User: The target is 3-hydroxyacyl-ACP dehydratase from Desulfuromonadales: MSPLRRAIADSARGPVAVHETEQWSQEFAFAPDFLGFSGHFPGYPVVPAVVQVLTAQMLVEAVTGRPLRLTALDNAKFLIQLHPEDVITVRCRQKKVTAAAILYEGTLSVAAGVAASFQLALAEKDAGC

The starting nanobody, numbered sequentially along the chain, is: QVQLVESGGGLAKPGGSLRLSCVATGTDLRIAKSGWYRQAPGKDRELVAEIAAGSIIRYADSVKGRFTISRDDAKNAVYLQMSDLKSEDTAVYYCNINELKGYRGIGDREDYWGQGTRVTVSS

Co-folded model of the target and the binder:
């Protein structure tokens, strides 16, 4: 597991919740020393879009128990900046199973509203071991 | 704390059918990855079938089209319907549950194994 993936995993703040329609959620909060801020914005750290997408992908990996690779990202919107210690609800809903990938709708939400939304196409990685 | 109750093995003729069952307590199969592995005499244990969250299913090539895995969320059970049985399907079949133990993602998972159910296919 890469250092960034490990830092994201360590930022989970509760168990995965299961919802009726093949939908899952998990709470996250990124500490001020989170690796993904890179330390480049003293006084104004923001969670990068790539970290937001990876966090949603990692929720699906946790739920399915399978390493996955992102093959497409569609309809991405980033509406609210995410800061250290924001309580973030990451939600993923399974949309469609195809021969090549499984499609998911992902969102990140804070108390103020939906901070990000996108669609992920995720495929199993080649067996690494 | 996780407990598995396996049933359904036994003796079958070639072309016959058997249904394996694995009922779990102490875990939620909706977010676990579950299924069966098998071990024939003198061979390594191999994956037969598994079902993950979102009902995402995987089969070994050798059983594809003959075996069907399913999950009953209300009973917290996973089933393997074995059809068109062949002598090479003779093995001990182990229910496996790969539970998400903590909440730190894919690396925070733990395996639990049943005691094994013998399936014998003899001509």
């Amino acid at each position: 597991m890469s250092p960034l993936r490990r830092a994201i995993a360590d930022s989970a703040r509760g168990p995965v919740a299961v919802h009726e329609t093949e939908q899952w959620s998990q709470e996250f909060a990124f500490a001020p020393d989170f690796l993904g801020f890179s330390g480049h914005f003293p006084g104004y750290p923001v969670v990068p879009a790539v970290v937001q997408v990876l966090t949603a992908q990692m929720l699906v990996e946790a739920v399915t128990g399978r390493p996955l690779r992102l093959t497409a990202l569609d309809n991405a919107k980033f509406l609210i900046q995410l800061h250290p210690e924001d309580v973030i609800t990451v939600r993923c809903r399974q949309k469609k199973v195809t021969a090549a990938a499984i499609l998911y709708e992902g969102t990140l939400s804070v108390a103020a509203g939906v901070a990000a939304s996108f669609q992920l196409a995720l495929a199993e990685k080649d067996a690494g071991c | 704390q996780v407990q598995l109750v396996e049933s359904g093995g036994g003796l079958a003729k070639p072309g016959g059918s058997l249904r394996l069952s694995c009922v779990a307590t102490g875990t939620d199969l909706r977010i676990a990855k579950s299924g069966w592995y098998r071990q024939a005499p003198g061979k390594d244990r191999e994956l037969v079938a598994e079902i993950a969250a979102g009902s995402i299913i995987r089969y070994a090539d050798s059983v594809k089209g003959r075996f069907t895995i399913s999950r009953d969320d209300a009973k917290n059970a996973v089933y393997l319907q074995m059809s068109d049985l062949k002598s090479e399907d003779t093995a001990v079949y182990y229910c496996n549950i790969n539970e998400l133990k903590g909440y730190r993602g894919i690396g925070d998972r733990e395996d639990y194994w049943g005691q094994g159910t013998r399936v014998t296919v003899s001509s």

Advisor: All structures and binding effects here are computed predictions, not measurements.

User: What happens to binding when the binder has valine in place of Ile31, tyrosine in place of Ile56 and glycine in place of Arg109?

Advisor: Decline, and a large predicted one. Originally, Ile31 rests on the target's Val18, Ile56 on its Arg66 and Ile102, and Arg109 hydrogen-bonds to its Ala62 backbone. The variant has no reliable modelled placement, so the cause is unclear. The starting design remains the template, the best so far.

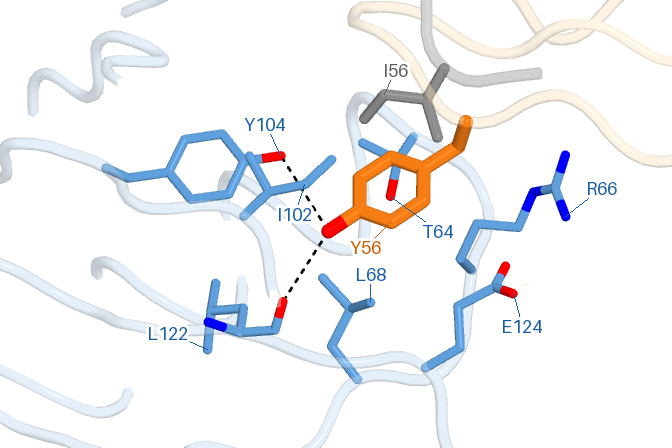
Tyrosine in place of Ile56 near target Thr64, Arg66 and Ile102, with the old side chain gray, the new orange and target residues blue. The close-ups each come from a single predicted structure, whose polar contacts are dashed; the text goes by what most predictions agree on, which may be fewer bonds.

User: True or false: glycine in place of Ala32 would boost the template's affinity.

Advisor: True, predicted affinity goes up. Ala32, in CDR1, has no steady target contact, whereas glycine forms a backbone-to-backbone hydrogen bond with Val63, on a target helix. Shedding the methyl group probably lets the loop bend or approach more closely. Neighbouring Ile31 also gains contact with target Val16. This becomes the template.

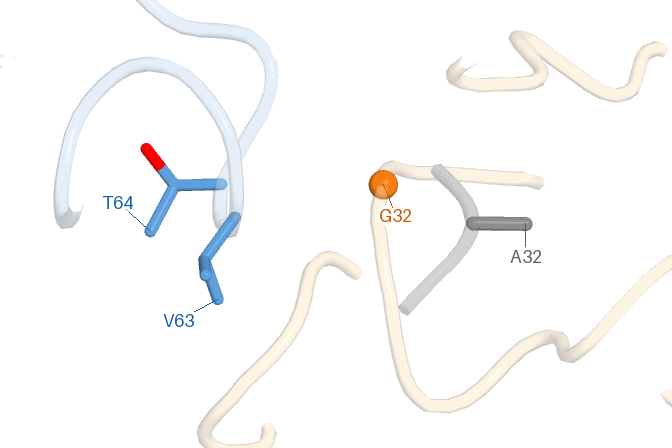
Glycine in place of Ala32, with target Val63 and Thr64.

User: With serine in place of Gly54 and valine in place of Ile106, does the variant bind less well than the template?

Advisor: Yes, far less well in the prediction. Gly54, in CDR2, hydrogen-bonds through its backbone to target Gln94; serine gives that up and leans on target Trp24. In CDR3, Ile106 lies against target Glu61, while the shorter valine finds no steady partner. Either loss could be responsible.

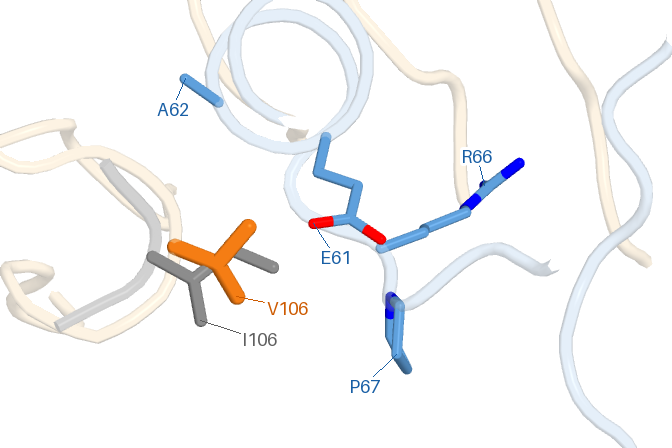
Valine in place of Ile106, with target Glu61, Ala62, Arg66 and Pro67.

User: Do isoleucine in place of Arg30 and tyrosine in place of Ala53 improve or worsen binding?

Advisor: They are predicted to worsen it greatly. In the template, Arg30 contacts target Val18, and Ala53 nestles against target Trp24 and Val63. A ring might crowd that spot, but the variant cannot be placed with confidence, and neither replacement can be singled out.

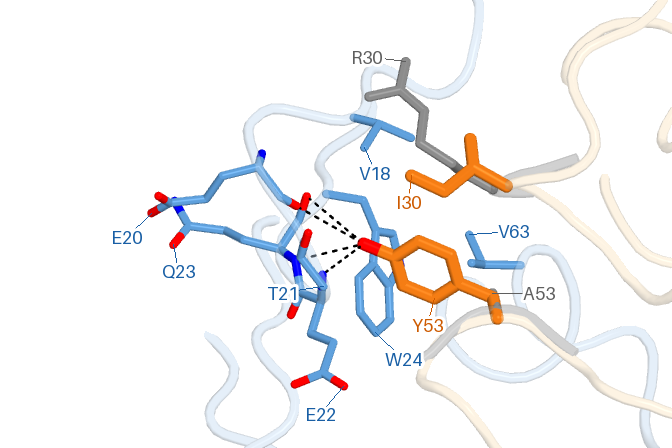
Tyrosine in place of Ala53 and isoleucine in place of Arg30, with target Val18, Trp24 and Val63.

User: Could phenylalanine in place of Ile56 and lysine in place of Arg58 strengthen binding?

Advisor: No, they are expected to reduce it. Phenylalanine keeps isoleucine's contacts with the target's Arg66 and Ile102 and adds Thr64 and Leu68. Lysine, like arginine, forms a salt bridge with target Glu124 but sits near the positive Arg66. Elsewhere, the binder loses the Gly54 bond to Gln94 and the Arg104 salt bridge to target Asp10, so the extra packing may come at the cost of the wider fit.

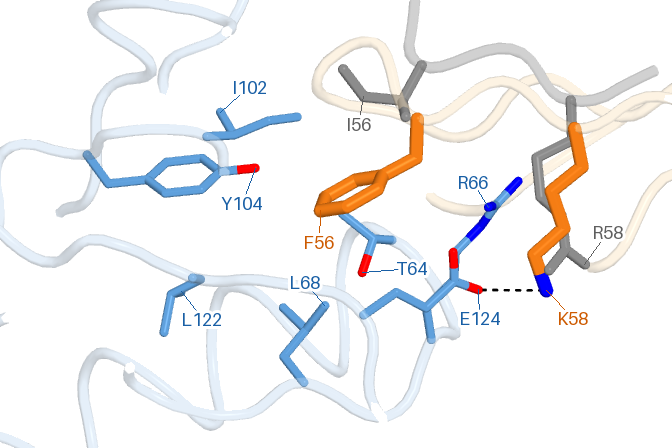
Phenylalanine in place of Ile56 and lysine in place of Arg58, with target Arg66, Leu68, Ile102 and Glu124.

User: What is the verdict on proline in place of Asp28 with asparagine in place of Gly105?

Advisor: Decline, predicted to be steep. Asp28 only grazes target Val18, and proline has no lasting contact. Asparagine sits more firmly against target Ala62 than glycine does, while the binder's Ile56 loses its backbone hydrogen bond to target Arg66. Both replacements restrict the backbone, which may strain the loops, but the contacts hardly explain so large a drop.

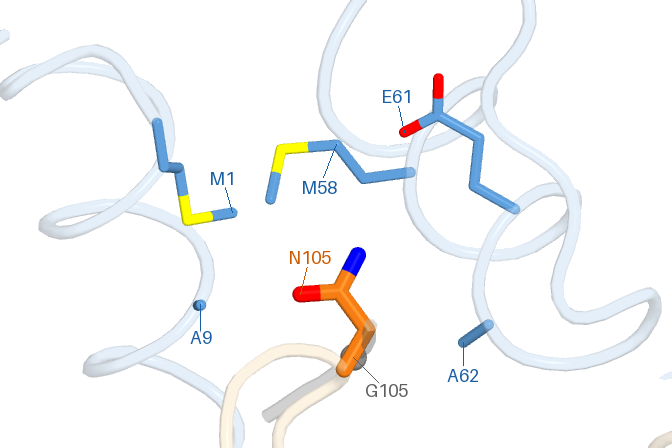
Asparagine in place of Gly105, with target Met1, Ala9, Glu61 and Ala62.

User: True or false: serine in place of Ala53, arginine in place of Ser55 and histidine in place of Ile106 would raise affinity.

Advisor: False; computed affinity falls sharply. Serine keeps alanine's packing and adds a hydrogen bond to the target's Val63 backbone. Arginine turns a faint contact with target Glu22 into a salt bridge. Histidine, however, leaves Glu61 and merely brushes the target's Met1 and Ala9, and the Ile56 backbone bond again disappears. Displacing Ile106 is a plausible cause, though it is not isolated.

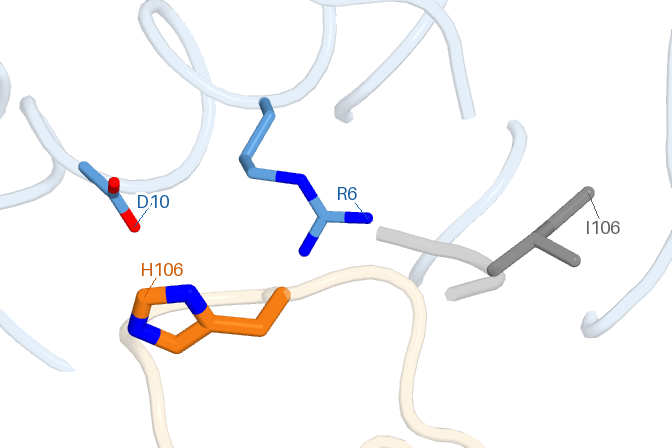
Histidine in place of Ile106, with the old binder overlaid on the new pose and target Arg6 and Asp10 drawn.

User: Does a variant with serine in place of Arg58 and asparagine in place of Gly107 bind less well than the template?

Advisor: No, it is predicted to bind better. Serine gives up the salt bridge to target Glu124, but replaces a positive charge beside target Arg66 with a hydrogen bond to it. Asparagine settles against target Met1, which glycine scarcely reaches. Relief of repulsion may help, though either replacement could account for the gain. The Ile56 backbone bond is lost here too, so it seems dispensable. Both replacements enter the template.

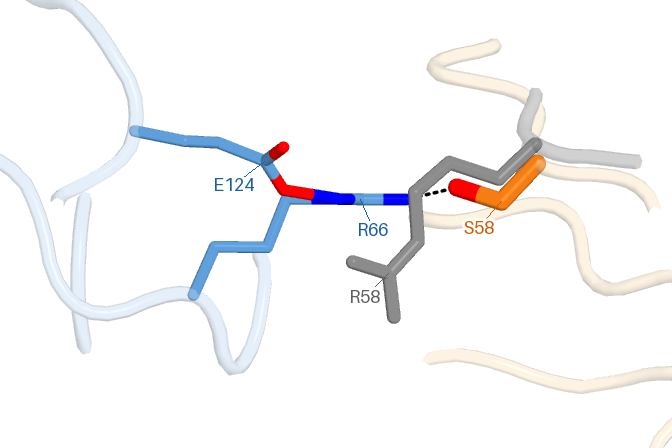
Serine in place of Arg58, with target Arg66 and Glu124.

User: Can you tell me whether valine in place of Ser55 improves or worsens binding?

Advisor: It worsens predicted binding by a wide margin. Both side chains make only glancing contact with target Glu22, so the contacts do not explain the result.

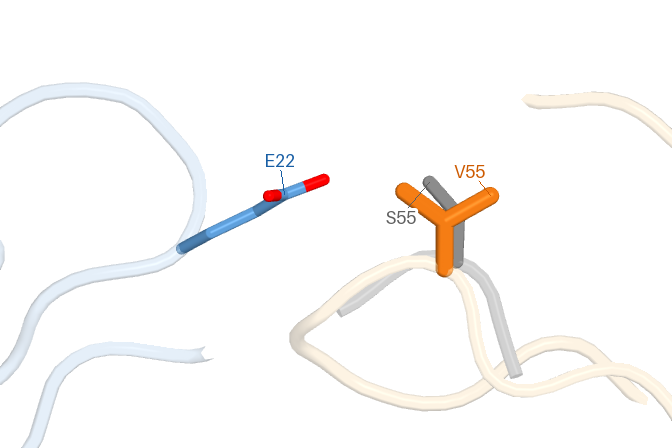
Valine in place of Ser55, with target Glu22.

User: Could arginine in place of Lys33, valine in place of Ser55 and proline in place of Leu100 boost binding?

Advisor: No, modelled binding weakens. Arginine preserves lysine's hydrogen bond to the target's Gly65 backbone and also lies against that residue. Valine just skims the target's Glu22 and Gln94. In CDR3, Leu100 covers target Val16 and Ala62, whereas proline only brushes Ala62. The binder's Ala53 also loses contact with target Thr64. No single cause stands out.

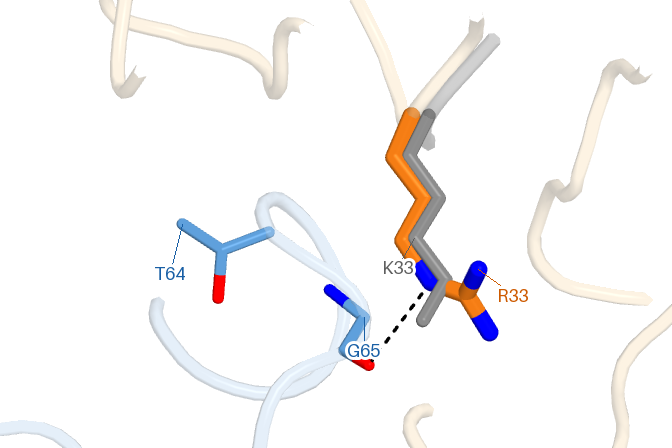
Arginine in place of Lys33, with target Thr64 and Gly65.

User: Describe the binding effect of methionine in place of Ile56.

Advisor: Decline, according to the prediction. Ile56 fits against the target's Thr64, Arg66 and Ile102. Methionine keeps Arg66 and Ile102 but trades Thr64 for Glu124, and the binder's Ala53 slips off Thr64 too. Compact, branched isoleucine seems to suit this patch better than a flexible chain, and the variants with aromatic rings here also fare worse.

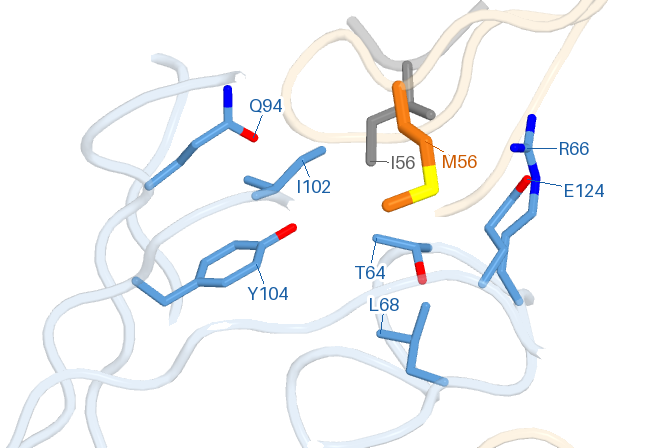
Methionine in place of Ile56, with target Thr64, Arg66, Ile102 and Glu124.

User: True or false: arginine in place of Lys33 with valine in place of Ser55 would increase affinity.

Advisor: False; predicted affinity drops a long way. Arginine retains the bond to the target's Gly65 backbone and rests on Thr64 and Gly65, while valine loses serine's faint contact with Glu22. The binder's Ala53 again leaves Thr64. The same pair does less harm alongside Pro100, which suggests that the proline helps in this setting.

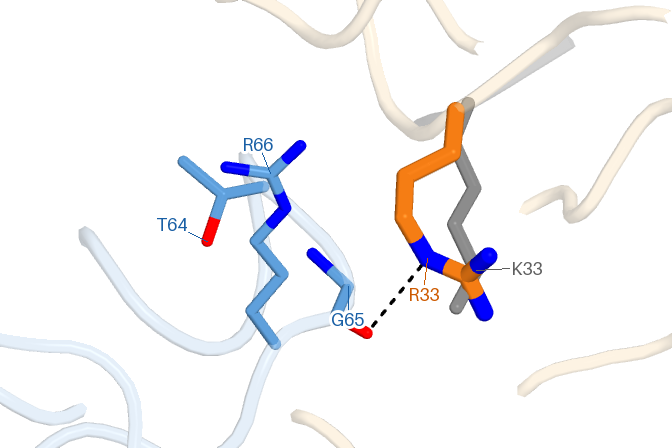
Arginine in place of Lys33, with target Thr64, Gly65 and Arg66.

User: With valine in place of Ser55, proline in place of Leu100 and glycine in place of Arg104, is binding weaker than the template's?

Advisor: No, it is modelled as stronger. Valine shifts from the target's Glu22 to light contact with Gln94 and Val97. Proline gives up leucine's contact with Val16 but stays against Ala62. Glycine forfeits the salt bridge to Asp10 and only grazes Gln26 and Ala62. These contacts do not explain the gain; perhaps a rigid proline and a flexible glycine give CDR3 a better shape, offsetting a valine that is harmful alone. All three join the template.

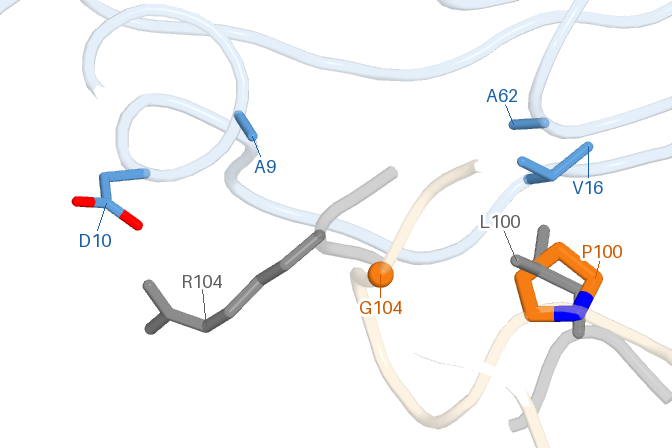
Proline in place of Leu100 and glycine in place of Arg104, with target Asp10, Val16 and Ala62.

User: Do asparagine in place of Gly32 and threonine in place of Lys33 help or hurt binding?

Advisor: They hurt it severely in the prediction. Asparagine loses glycine's backbone hydrogen bond with target Val63, keeping only a slight touch. Threonine bonds to the target's Thr64 backbone, where the longer lysine reaches Gly65. This fits the idea that position 32 does best without a side chain, although threonine may share the blame.

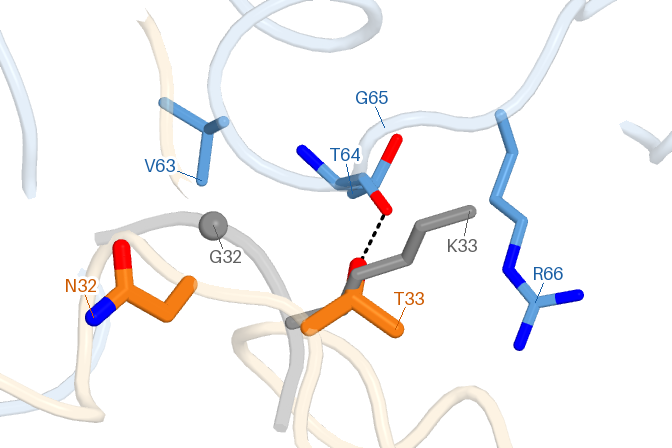
Asparagine in place of Gly32 and threonine in place of Lys33, with target Val63, Thr64 and Gly65.

User: Could tyrosine in place of Ala53, on its own, boost binding?

Advisor: No, it is predicted to reduce binding. Alanine sits against the target's Trp24 and Val63; tyrosine keeps Trp24 but exchanges Val63 for Glu22. The ring is probably too large for alanine's niche.

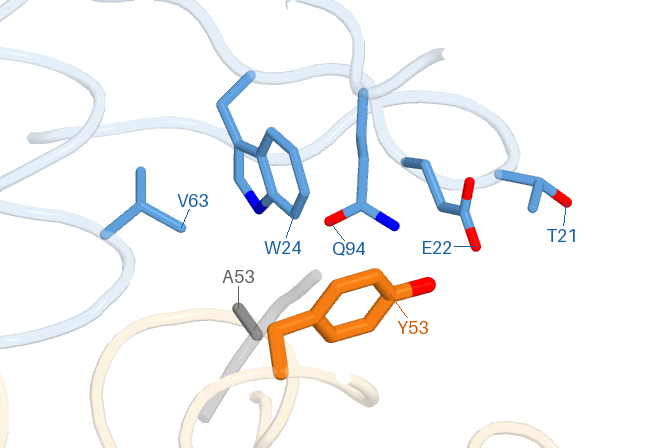
Tyrosine in place of Ala53, with target Glu22, Trp24 and Val63.

User: Which design is best overall, and what does this target want from a binder?

Advisor: The best carries Gly32, Val55, Ser58, Pro100, Gly104 and Asn107, and is predicted to bind far better than the start, with a confidently modelled interface: QVQLVESGGGLAKPGGSLRLSCVATGTDLRIGKSGWYRQAPGKDRELVAEIAAGVIISYADSVKGRFTISRDDAKNAVYLQMSDLKSEDTAVYYCNINEPKGYGGINDREDYWGQGTRVTVSS

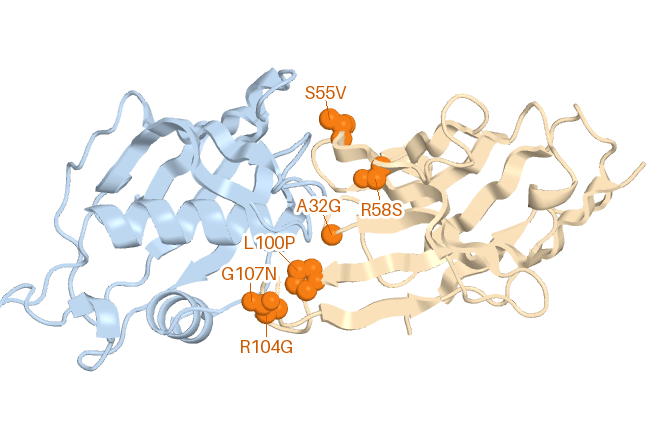
The final complex, with the target pale blue, the binder pale orange and side chains that differ from the start as orange spheres.

The predictions favor a close fit around the target's Glu61 to Pro67 stretch. On the binder, that means glycine at 32 for a backbone bond to Val63, lysine at 33 reaching Gly65, a small alanine at 53 against Trp24 and Val63, and branched hydrophobic isoleucines at 56 and 106. Target Arg66 pairs with the binder's Glu50 and appears to suit neutral Ser58, which arrives together with Asn107.

Around this core, the binder's Arg30 and Ile31 cover target Val18, Gly54 bonds to Gln94, Tyr103 lies along the Ala12 to Pro15 loop, and Arg109 bonds to the Ala62 backbone. Pro100 and Gly104 are favored as part of a combination.

The predictions argue against bulk at binder position 53, methionine at 56, valine at 55 on its own and, less certainly, rings at 56 or replacing Gly32, Gly54 or Ile106. Added contacts or salt bridges do not by themselves ensure better predicted binding.